The binder covers a surface of the target formed mostly by loops: the N-terminal segment, a turn with its flanking strands, and a further loop that carries both polar and hydrophobic side chains. The target is an N-acetyltransferase domain-containing protein from Alphaproteobacteria, and the binder is an 89-residue minibinder that meets it with four strands. All structures and binding outcomes here come from computation, not measurement.

Target sequence: MIPGVTVRDMTAADLDAARGLIDQLGYDIPADEMERRFRAVTEADGHHALMVAELDGGIVGLLHIFARPALEKPVEALVQSLVVDQTLRGSGIGRALMDRAEGWARGRGLESVTLHTRATRAEARAFYRALGYDEVAEAMLMRKTLHPE

Starting binder: SLIEEVRKLNNLTLEETEEKAKEVEEEVRRKGYKNVEILLGPNGDLLNIILRARIEKDGKPYRVLVAARAEKEGGKYVIKAVREYVNPA

Predicted structure:
């Protein structure tokens, strides 16, 4: 891993940099919308964690994890997103973010961390397998757009 | 901007990159940057290239980070992405 990487909680001061990372994925989020979404996540009464990786004052990665209760199975931690600057992929930043996220889940007494990745994303699948994740299922993402009445 | 200095490390073997990095460090120092260091992180077919430096502009200190990702093609590492970060020190 590159020396000097620090992983810490995301703050409002990180939002412009976080938008820049998310833009690498093709999302174009206005600054006021990003702030509203950040507030919604952080005000979810401790069920969510947002963290960033910092190197030399630059925000080079982010992770979002949350606890999801369910009726049919124990509450589990879900990684909502993991983004690492493309120029720094393969440098250990993603592992550092995942290590902190797993610590967050353990601190809440959760026994597993789950995520979804596309079956066609061979690099992502190899990354998670190297961290000890098992591929346990394939599922279809089903969506219906709801129109106002 | 130091992006073009890092691009000088394109399309080289690892050994060539190690040698060229020393030359680039000196060139960057001659441009007035301080604490100049190029770090190479090989990992199989992937090479991370990190240039770290400091510069003073208008009396204020800055940290400069240039990150590049290269992939091995035909025994040489070809840079696929480069980004520069400039932040107050």
């Amino acid at each position: 891993m590159i020396p000097g990487v620090t992983v810490r909680d995301m703050t409002a001061a990180d939002l412009d940099a976080a938008r820049g990372l998310i833009d690498q994925l093709g999302y174009d989020i206005p600054a006021d919308e990003m702030e509203r979404r950040f507030r919604a996540v952080t005000e979810a009464d401790g069920h969510h964690a947002l963290m960033v990786a910092e190197l030399d004052g630059g925000i080079v990665g982010l992770l979002h994890i949350f606890a999801r209760p369910a009726l049919e199975k124990p509450v589990e931690a879900l990684v909502q997103s993991l983004v690492v600057d493309q120029t720094l992929r393969g440098s250990g930043i993603g592992r550092a973010l995942m290590d902190r996220a797993e610590g967050w889940a353990r601190g809440r007494g959760l026994e597993s961390v789950t995520l979804h990745t596309r079956a066609t994303r061979a690099e992502a699948r190899a990354f998670y397998r190297a961290l000890g994740y098992d591929e346990v299922a394939e599922a279809m993402l089903m969506r219906k757009t709801l129109h106002p009445e | 901007s130091l992006i073009e200095e890092v691009r000088k490390l394109n399309n080289l073997t690892l050994e060539e990159t190690e040698e060229k990095a020393k030359e680039v460090e000196e060139e960057v120092r001659r441009k007035g940057y301080k604490n100049v260091e190029i770090l190479l992180g090989p990992n199989g077919d992937l090479l991370n290239i990190i240039l770290r430096a400091r510069i003073e502009k208008d009396g204020k200190p800055y940290r400069v980070l240039v990150a590049a990702r290269a992939e091995k093609e035909g025994g040489k590492y070809v840079i696929k992405a480069v980004r520069e970060y400039v932040n107050p020190a």

Every replacement is made in the binder. Each trial is compared with the baseline, the best design so far, and its replacements are carried forward only where stated.

## Trial 1: G41L and N48H

Binder Gly41 has no stable target contact, while Asn48 hydrogen-bonds to the backbone of target Thr87 and Arg89. The model says G41L with N48H strengthens the interface, and both enter the baseline. Leu41 rests on target Ile2. His48 keeps the Arg89 bond and lies against target Leu88, Gly90 and Ser91, and binder Arg69 also bonds to the Arg89 backbone. Broader packing probably helps, though neither replacement can be credited alone.

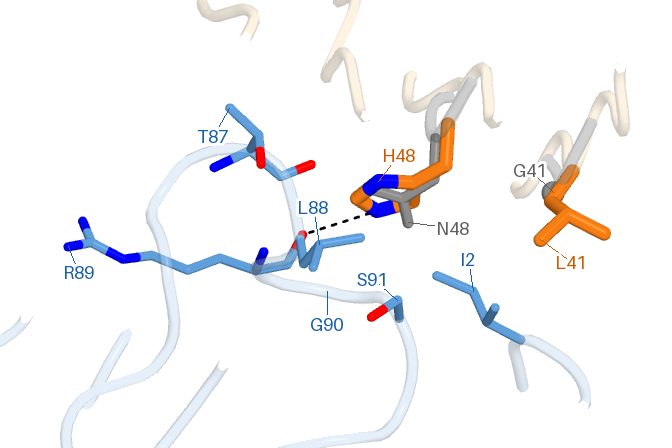
G41L and N48H near target Ile2 and Thr87 to Ser91, with old side chains gray, new ones orange and target residues blue. The close-ups each come from a single predicted structure, whose polar contacts are dashed; the text follows the consensus of the predictions, so the two can differ.

## Trial 2: N35E

Binder Asn35 sits in a loop without lasting target contact. Introducing N35E gives no shift in predicted binding. The glutamate is equally unengaged, which likely explains why its charge matters little.

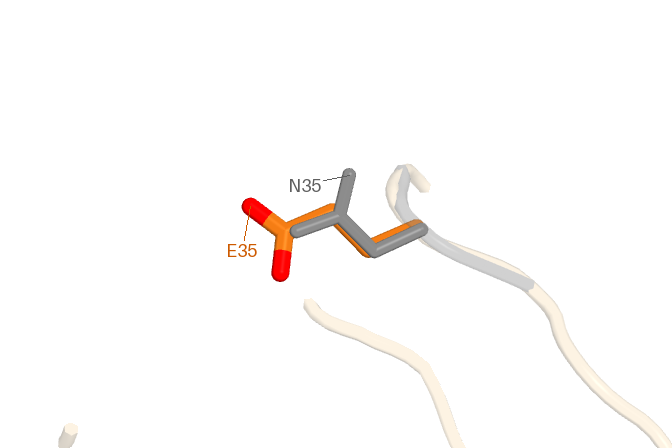
N35E, with no target residue near enough to draw.

## Trial 3: L65A and A81L

Binder Leu65, on strand 3, touches target Leu55, and Ala81, on strand 4, touches target Gln86 and Thr87. With L65A and A81L on the binder, predicted binding is down. Ala65 only grazes target Asp56, while Leu81 finds no new partner. Lost hydrophobic contact with Leu55 is a plausible cause, but bulk at position 81 may contribute.

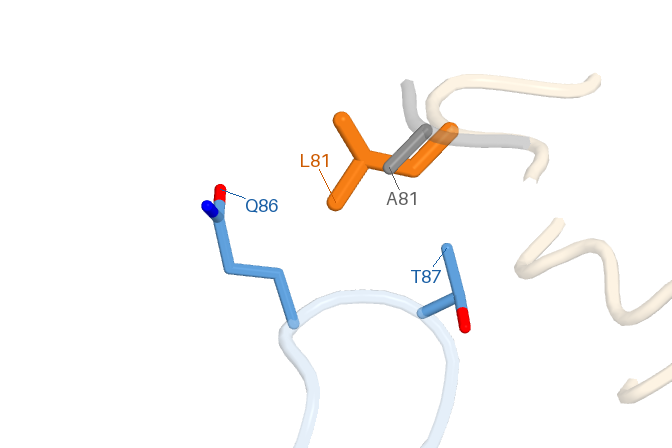
A81L beside target Gln86 and Thr87.

## Trial 4: L41I and I50F

Binder Leu41 and Ile50, on strands 1 and 2, both meet target Ile2. Once L41I and I50F are made, binding is expected to decrease. Both still touch Ile2, Phe50 also reaches target Leu88, and binder Leu39 switches from target Pro3 to Ile2. The contacts do not clearly explain the decline.

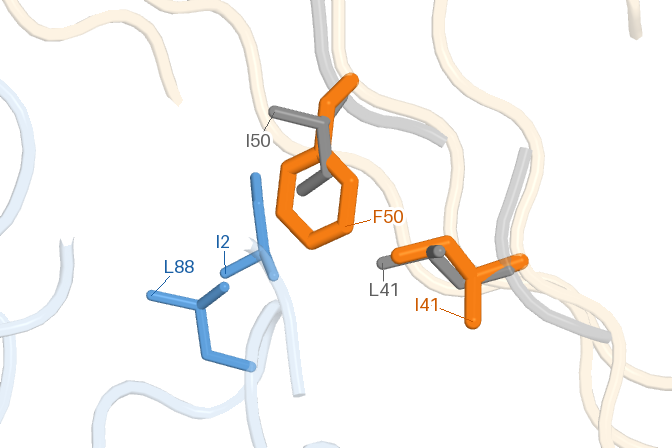
L41I and I50F with target Ile2 and Leu88.

## Trial 5: H48F and R83H

Binder His48 lies along target Leu88 to Ser91, and Arg83, on strand 4, forms a salt bridge with target Asp85. The model says H48F with R83H weakens the interface. Phe48 covers the loop without the backbone hydrogen bond, while His83 hydrogen-bonds to Asp85 and touches target Thr87. A mostly neutral histidine probably suits the carboxylate less well, although this trial cannot separate the replacements.

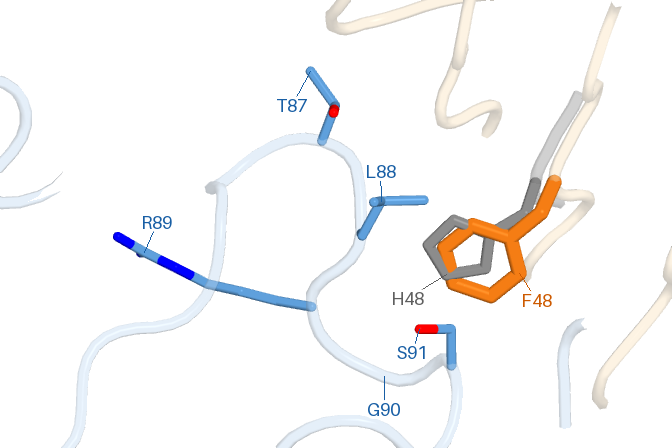
H48F against target Thr87 to Ser91.

## Trial 6: L46F and R69L

Binder Leu46, on strand 2, touches target Gly90. Arg69, on strand 3, leans on target Thr87 and bonds to the Arg89 backbone. Introducing L46F and R69L brings a decline in predicted binding. Phe46 holds no steady contact, and Leu69 keeps Thr87 but has no side-chain hydrogen-bond donor. Either loss could loosen the hold on this loop.

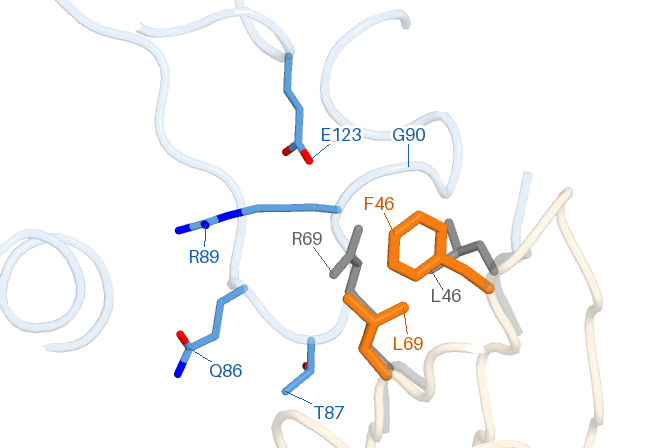
L46F and R69L with target Gln86, Thr87, Arg89 and Gly90.

## Trial 7: R69N

Binder Arg69, the partner of target Thr87 and Arg89, is now replaced alone. With R69N, computed binding is down against the baseline. Asn69 still touches Thr87 but bonds to the backbone of target Gln86 instead of Arg89, and binder Leu39 and Ala81 lose some packing. Polarity alone seems insufficient, so arginine's reach or charge may matter.

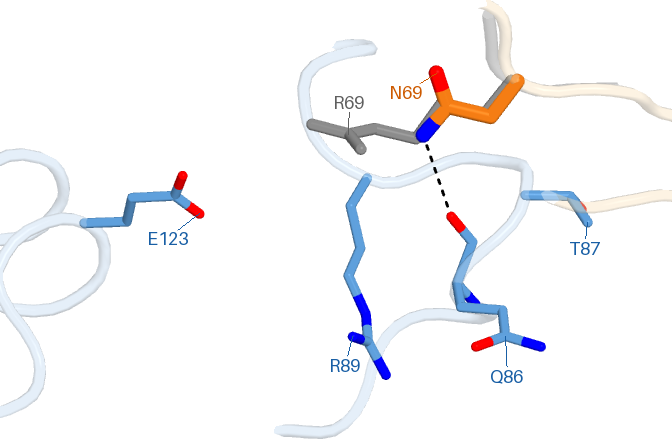
R69N near target Gln86, Thr87 and Arg89.

## Trial 8: R69N and A81S

Binder Arg69 and Ala81 share target Thr87 and also contact Arg89 and Gln86, respectively. Once R69N is combined with A81S, binding is expected to fall sharply. Asn69 touches Thr87 without a backbone bond, and Ser81 only brushes the loop. The drop exceeds that of R69N alone, suggesting that serine, at least in this combination, spoils a close nonpolar fit.

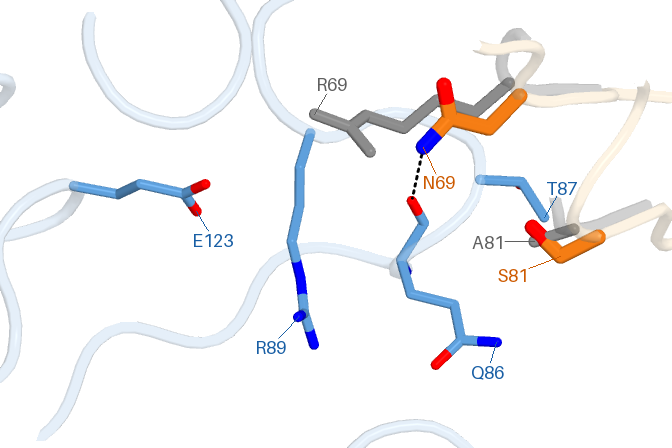
R69N and A81S near target Gln86, Thr87 and Arg89.

## Trial 9: L46G and L65R

Binder Leu46 and Leu65 rest on target Gly90 and Leu55, respectively. The model says L46G with L65R greatly weakens the interface. Gly46 loses contact, whereas Arg65 touches Leu55, bonds to its backbone and forms a salt bridge with target Asp56. Elsewhere, binder Leu39 and Arg52 release target Pro3, and Ala67 releases target Leu88. The new polar bonds apparently cannot offset these losses.

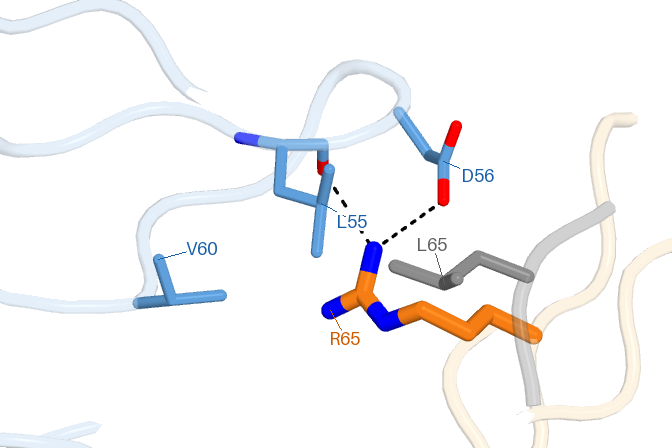
L65R with target Leu55, Asp56 and Val60.

## Trial 10: A81E

Binder Ala81 sits against target Gln86 and Thr87. Introducing A81E lowers predicted binding. Glu81 retains only Thr87, and binder Arg69 moves its hydrogen bond from target Arg89 to Gln86. A longer, charged side chain probably fits poorly so near the loop.

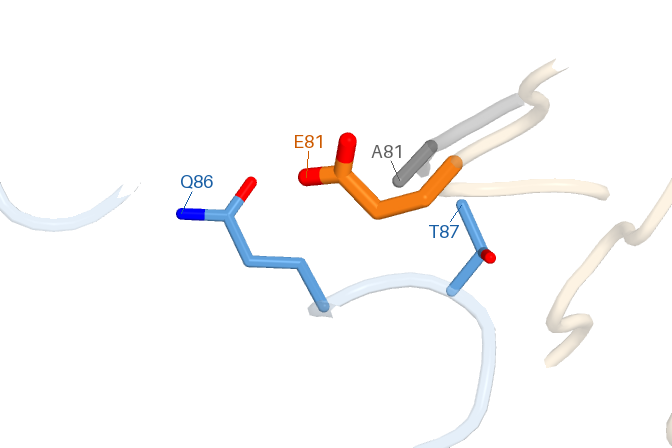
A81E beside target Gln86 and Thr87.

## Trial 11: Y85W

Binder Tyr85, on strand 4, lies over target Gly58 and Val60 and hydrogen-bonds to target Asp85. Once Y85W is made, binding is expected to increase substantially, and the replacement joins the baseline. Trp85 packs against all three residues without that hydrogen bond, and binder Asn87 gains a bond to the backbone of target Gly57. The larger indole ring likely covers this patch more fully.

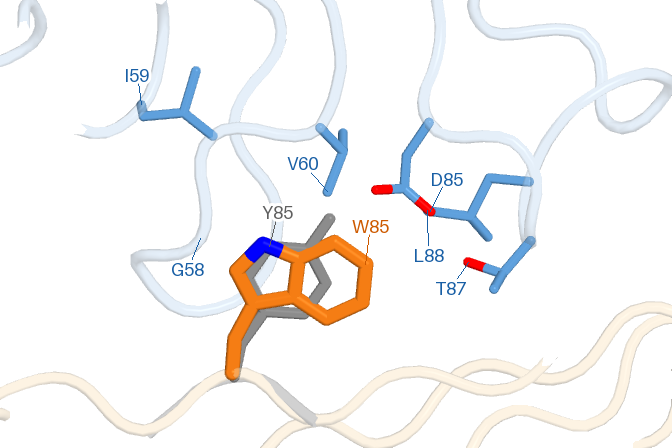
Y85W with nearby target residues, including Gly58, Val60 and Asp85.

## Trial 12: R63V and W85E

Binder Arg63, on strand 3, touches target Asp56, and Trp85 covers target Gly58, Val60 and Asp85. With R63V and W85E, predicted binding is far down. The binder cannot be placed reliably, so its new contacts are unknown. Exchanging a broad ring for a negative charge near Asp85 is a plausible cause, though it is not isolated here.

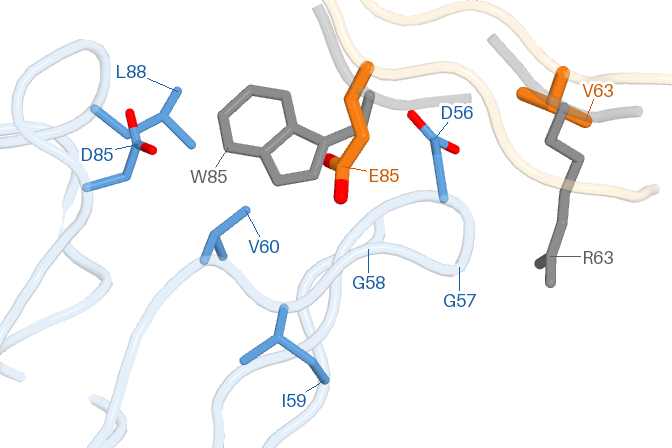
R63V and W85E with target Asp56 to Val60, Asp85 and Leu88.

## Trial 13: L41M and A67I

Binder Leu41 meets target Ile2, and Ala67, on strand 3, meets target Leu88. The model says L41M with A67I weakens the interface. Met41 adds target Pro3 and Ile67 adds target Thr87, but binder His48 no longer rests on Leu88. Isoleucine may crowd the loop, although methionine could also be responsible.

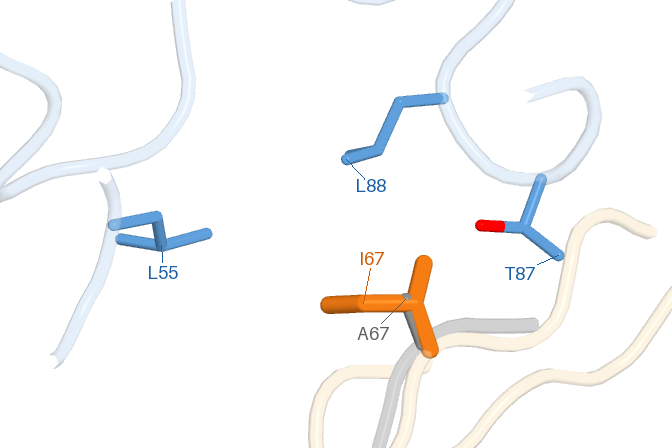
A67I near target Leu55, Thr87 and Leu88.

## Trial 14: H48I and L65F

Binder His48 follows target Leu88 to Ser91, and Leu65 touches target Leu55. Introducing H48I and L65F produces a decline in modelled binding. Ile48 disengages, Phe65 extends to target Asp56 and Val60, and the binder shifts, taking Leu41 and Ile50 off target Ile2. A lost loop anchor, added bulk or both may drive the movement.

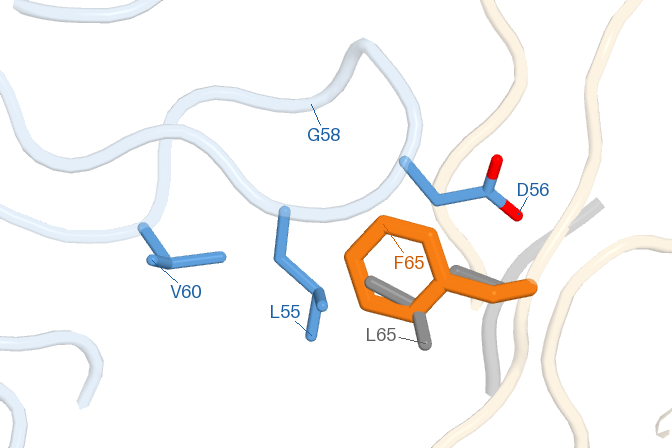
L65F with target Leu55, Asp56, Gly58 and Val60.

## Trial 15: T17I and V82I

Binder Thr17, in helix 2, has no persistent target contact, and Val82, on strand 4, only skims target Thr87. With T17I and V82I, predicted binding is flat. Neither isoleucine adds a contact, consistent with both positions being peripheral.

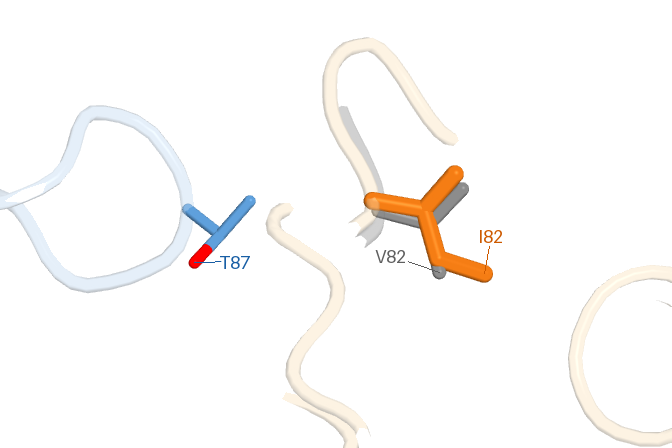
V82I near target Thr87.

## Trial 16: H48F

Binder His48 contacts target Leu88, Gly90 and Ser91 and bonds to the Arg89 backbone. Once H48F is considered alone, binding is expected to stay level, so histidine remains. Phe48 lies against all four residues, and binder Asn43 gains a bond to the Gly90 backbone, perhaps offsetting the lost one. This points to R83H as the liability in trial 5, although the baseline has since changed.

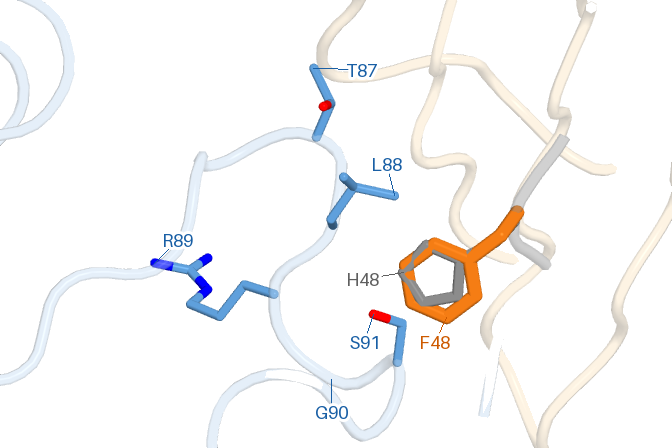
H48F alongside target Thr87 to Ser91.

## Trial 17: A81L and R83Y

Binder Ala81 touches target Gln86 and Thr87, and Arg83 pairs with target Asp85. The model says A81L with R83Y severely weakens the interface. Leu81 keeps the same partners, but Tyr83 makes only glancing contact with target Gln24, Asp85 and Thr87. The missing salt bridge is a likely cause, possibly compounded by the larger residue at position 81.

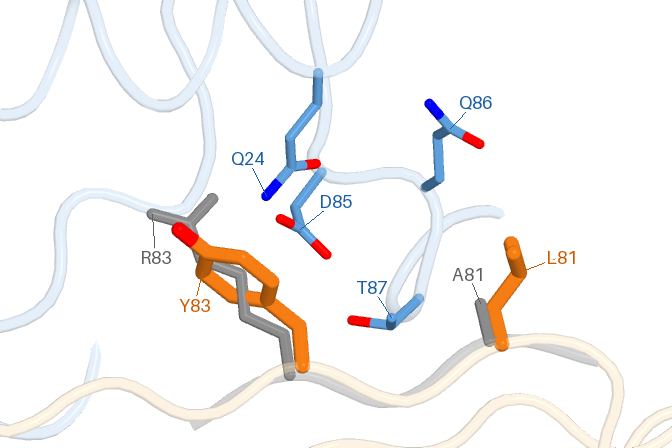
A81L and R83Y with target Gln24 and Asp85 to Thr87.

## Trial 18: I55V

Binder Ile55, on strand 2, makes no sustained target contact. Introducing I55V leaves predicted binding about the same. Valine makes none either, so the missing methyl group presumably matters little to the interface.

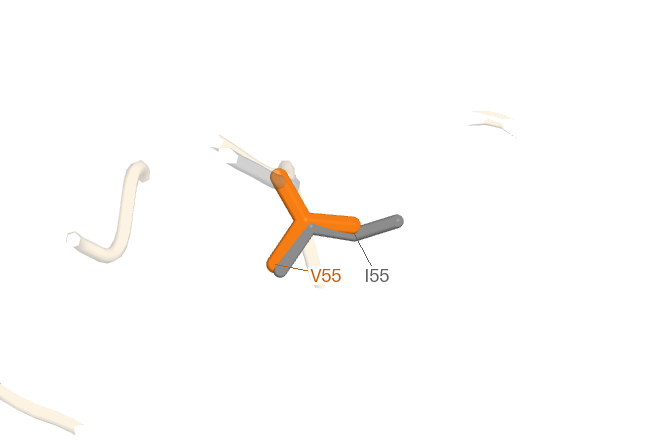
I55V, with no target residue within drawing range.

## Trial 19: R63L

Binder Arg63 rests against target Asp56. With R63L, computed binding is flat, and the baseline stands. Leu63 keeps that contact, suggesting that this position supplies packing more than charge.

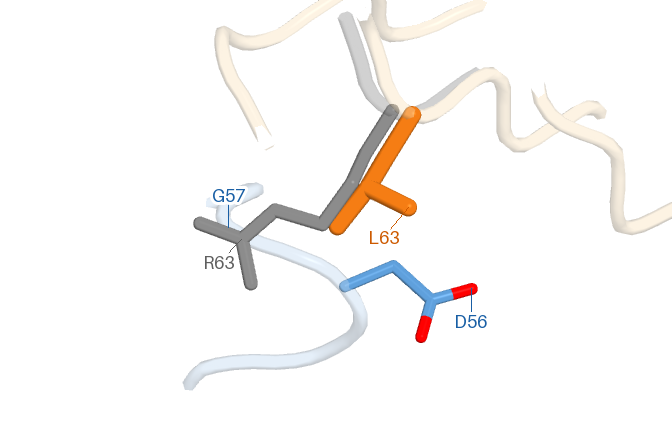
R63L beside target Asp56 and Gly57.

## The resulting design

The best design carries G41L, N48H and Y85W. It is predicted to bind far better than the starting binder, with a confidently modelled interface.

Final binder: SLIEEVRKLNNLTLEETEEKAKEVEEEVRRKGYKNVEILLLPNGDLLHIILRARIEKDGKPYRVLVAARAEKEGGKYVIKAVREWVNPA

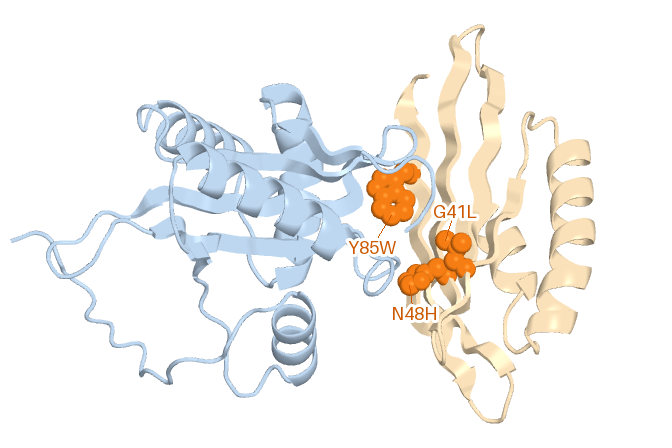
The final complex, with the target pale blue, the binder pale orange and side chains that differ from the start as orange spheres.

## What the target wants

The predictions most clearly favor tryptophan at binder position 85, spread over target Gly58, Val60 and Asp85. Along the target loop from Asp85 to Ser91, they favor a flat ring at binder position 48 (histidine or phenylalanine), Arg69 reaching the backbone, Arg83 pairing with Asp85 and a small alanine at 81.

Around these, the favored design sets binder Leu41 and Ile50 on target Ile2, Leu46 on Gly90, Leu65 on Leu55 and Ala67 on Leu88, though the evidence for these comes from paired replacements. Binder Arg52 links target Pro3 and Asp56 but is never varied, while positions 17, 35, 55, 63 and 82 tolerate the replacements tried.

The predictions argue against shortening binder Arg69, giving up the salt bridge at 83 or placing polar side chains at 81. They also caution against enlarging the aliphatic residues that already fit, since extra contacts there can accompany weaker predicted binding.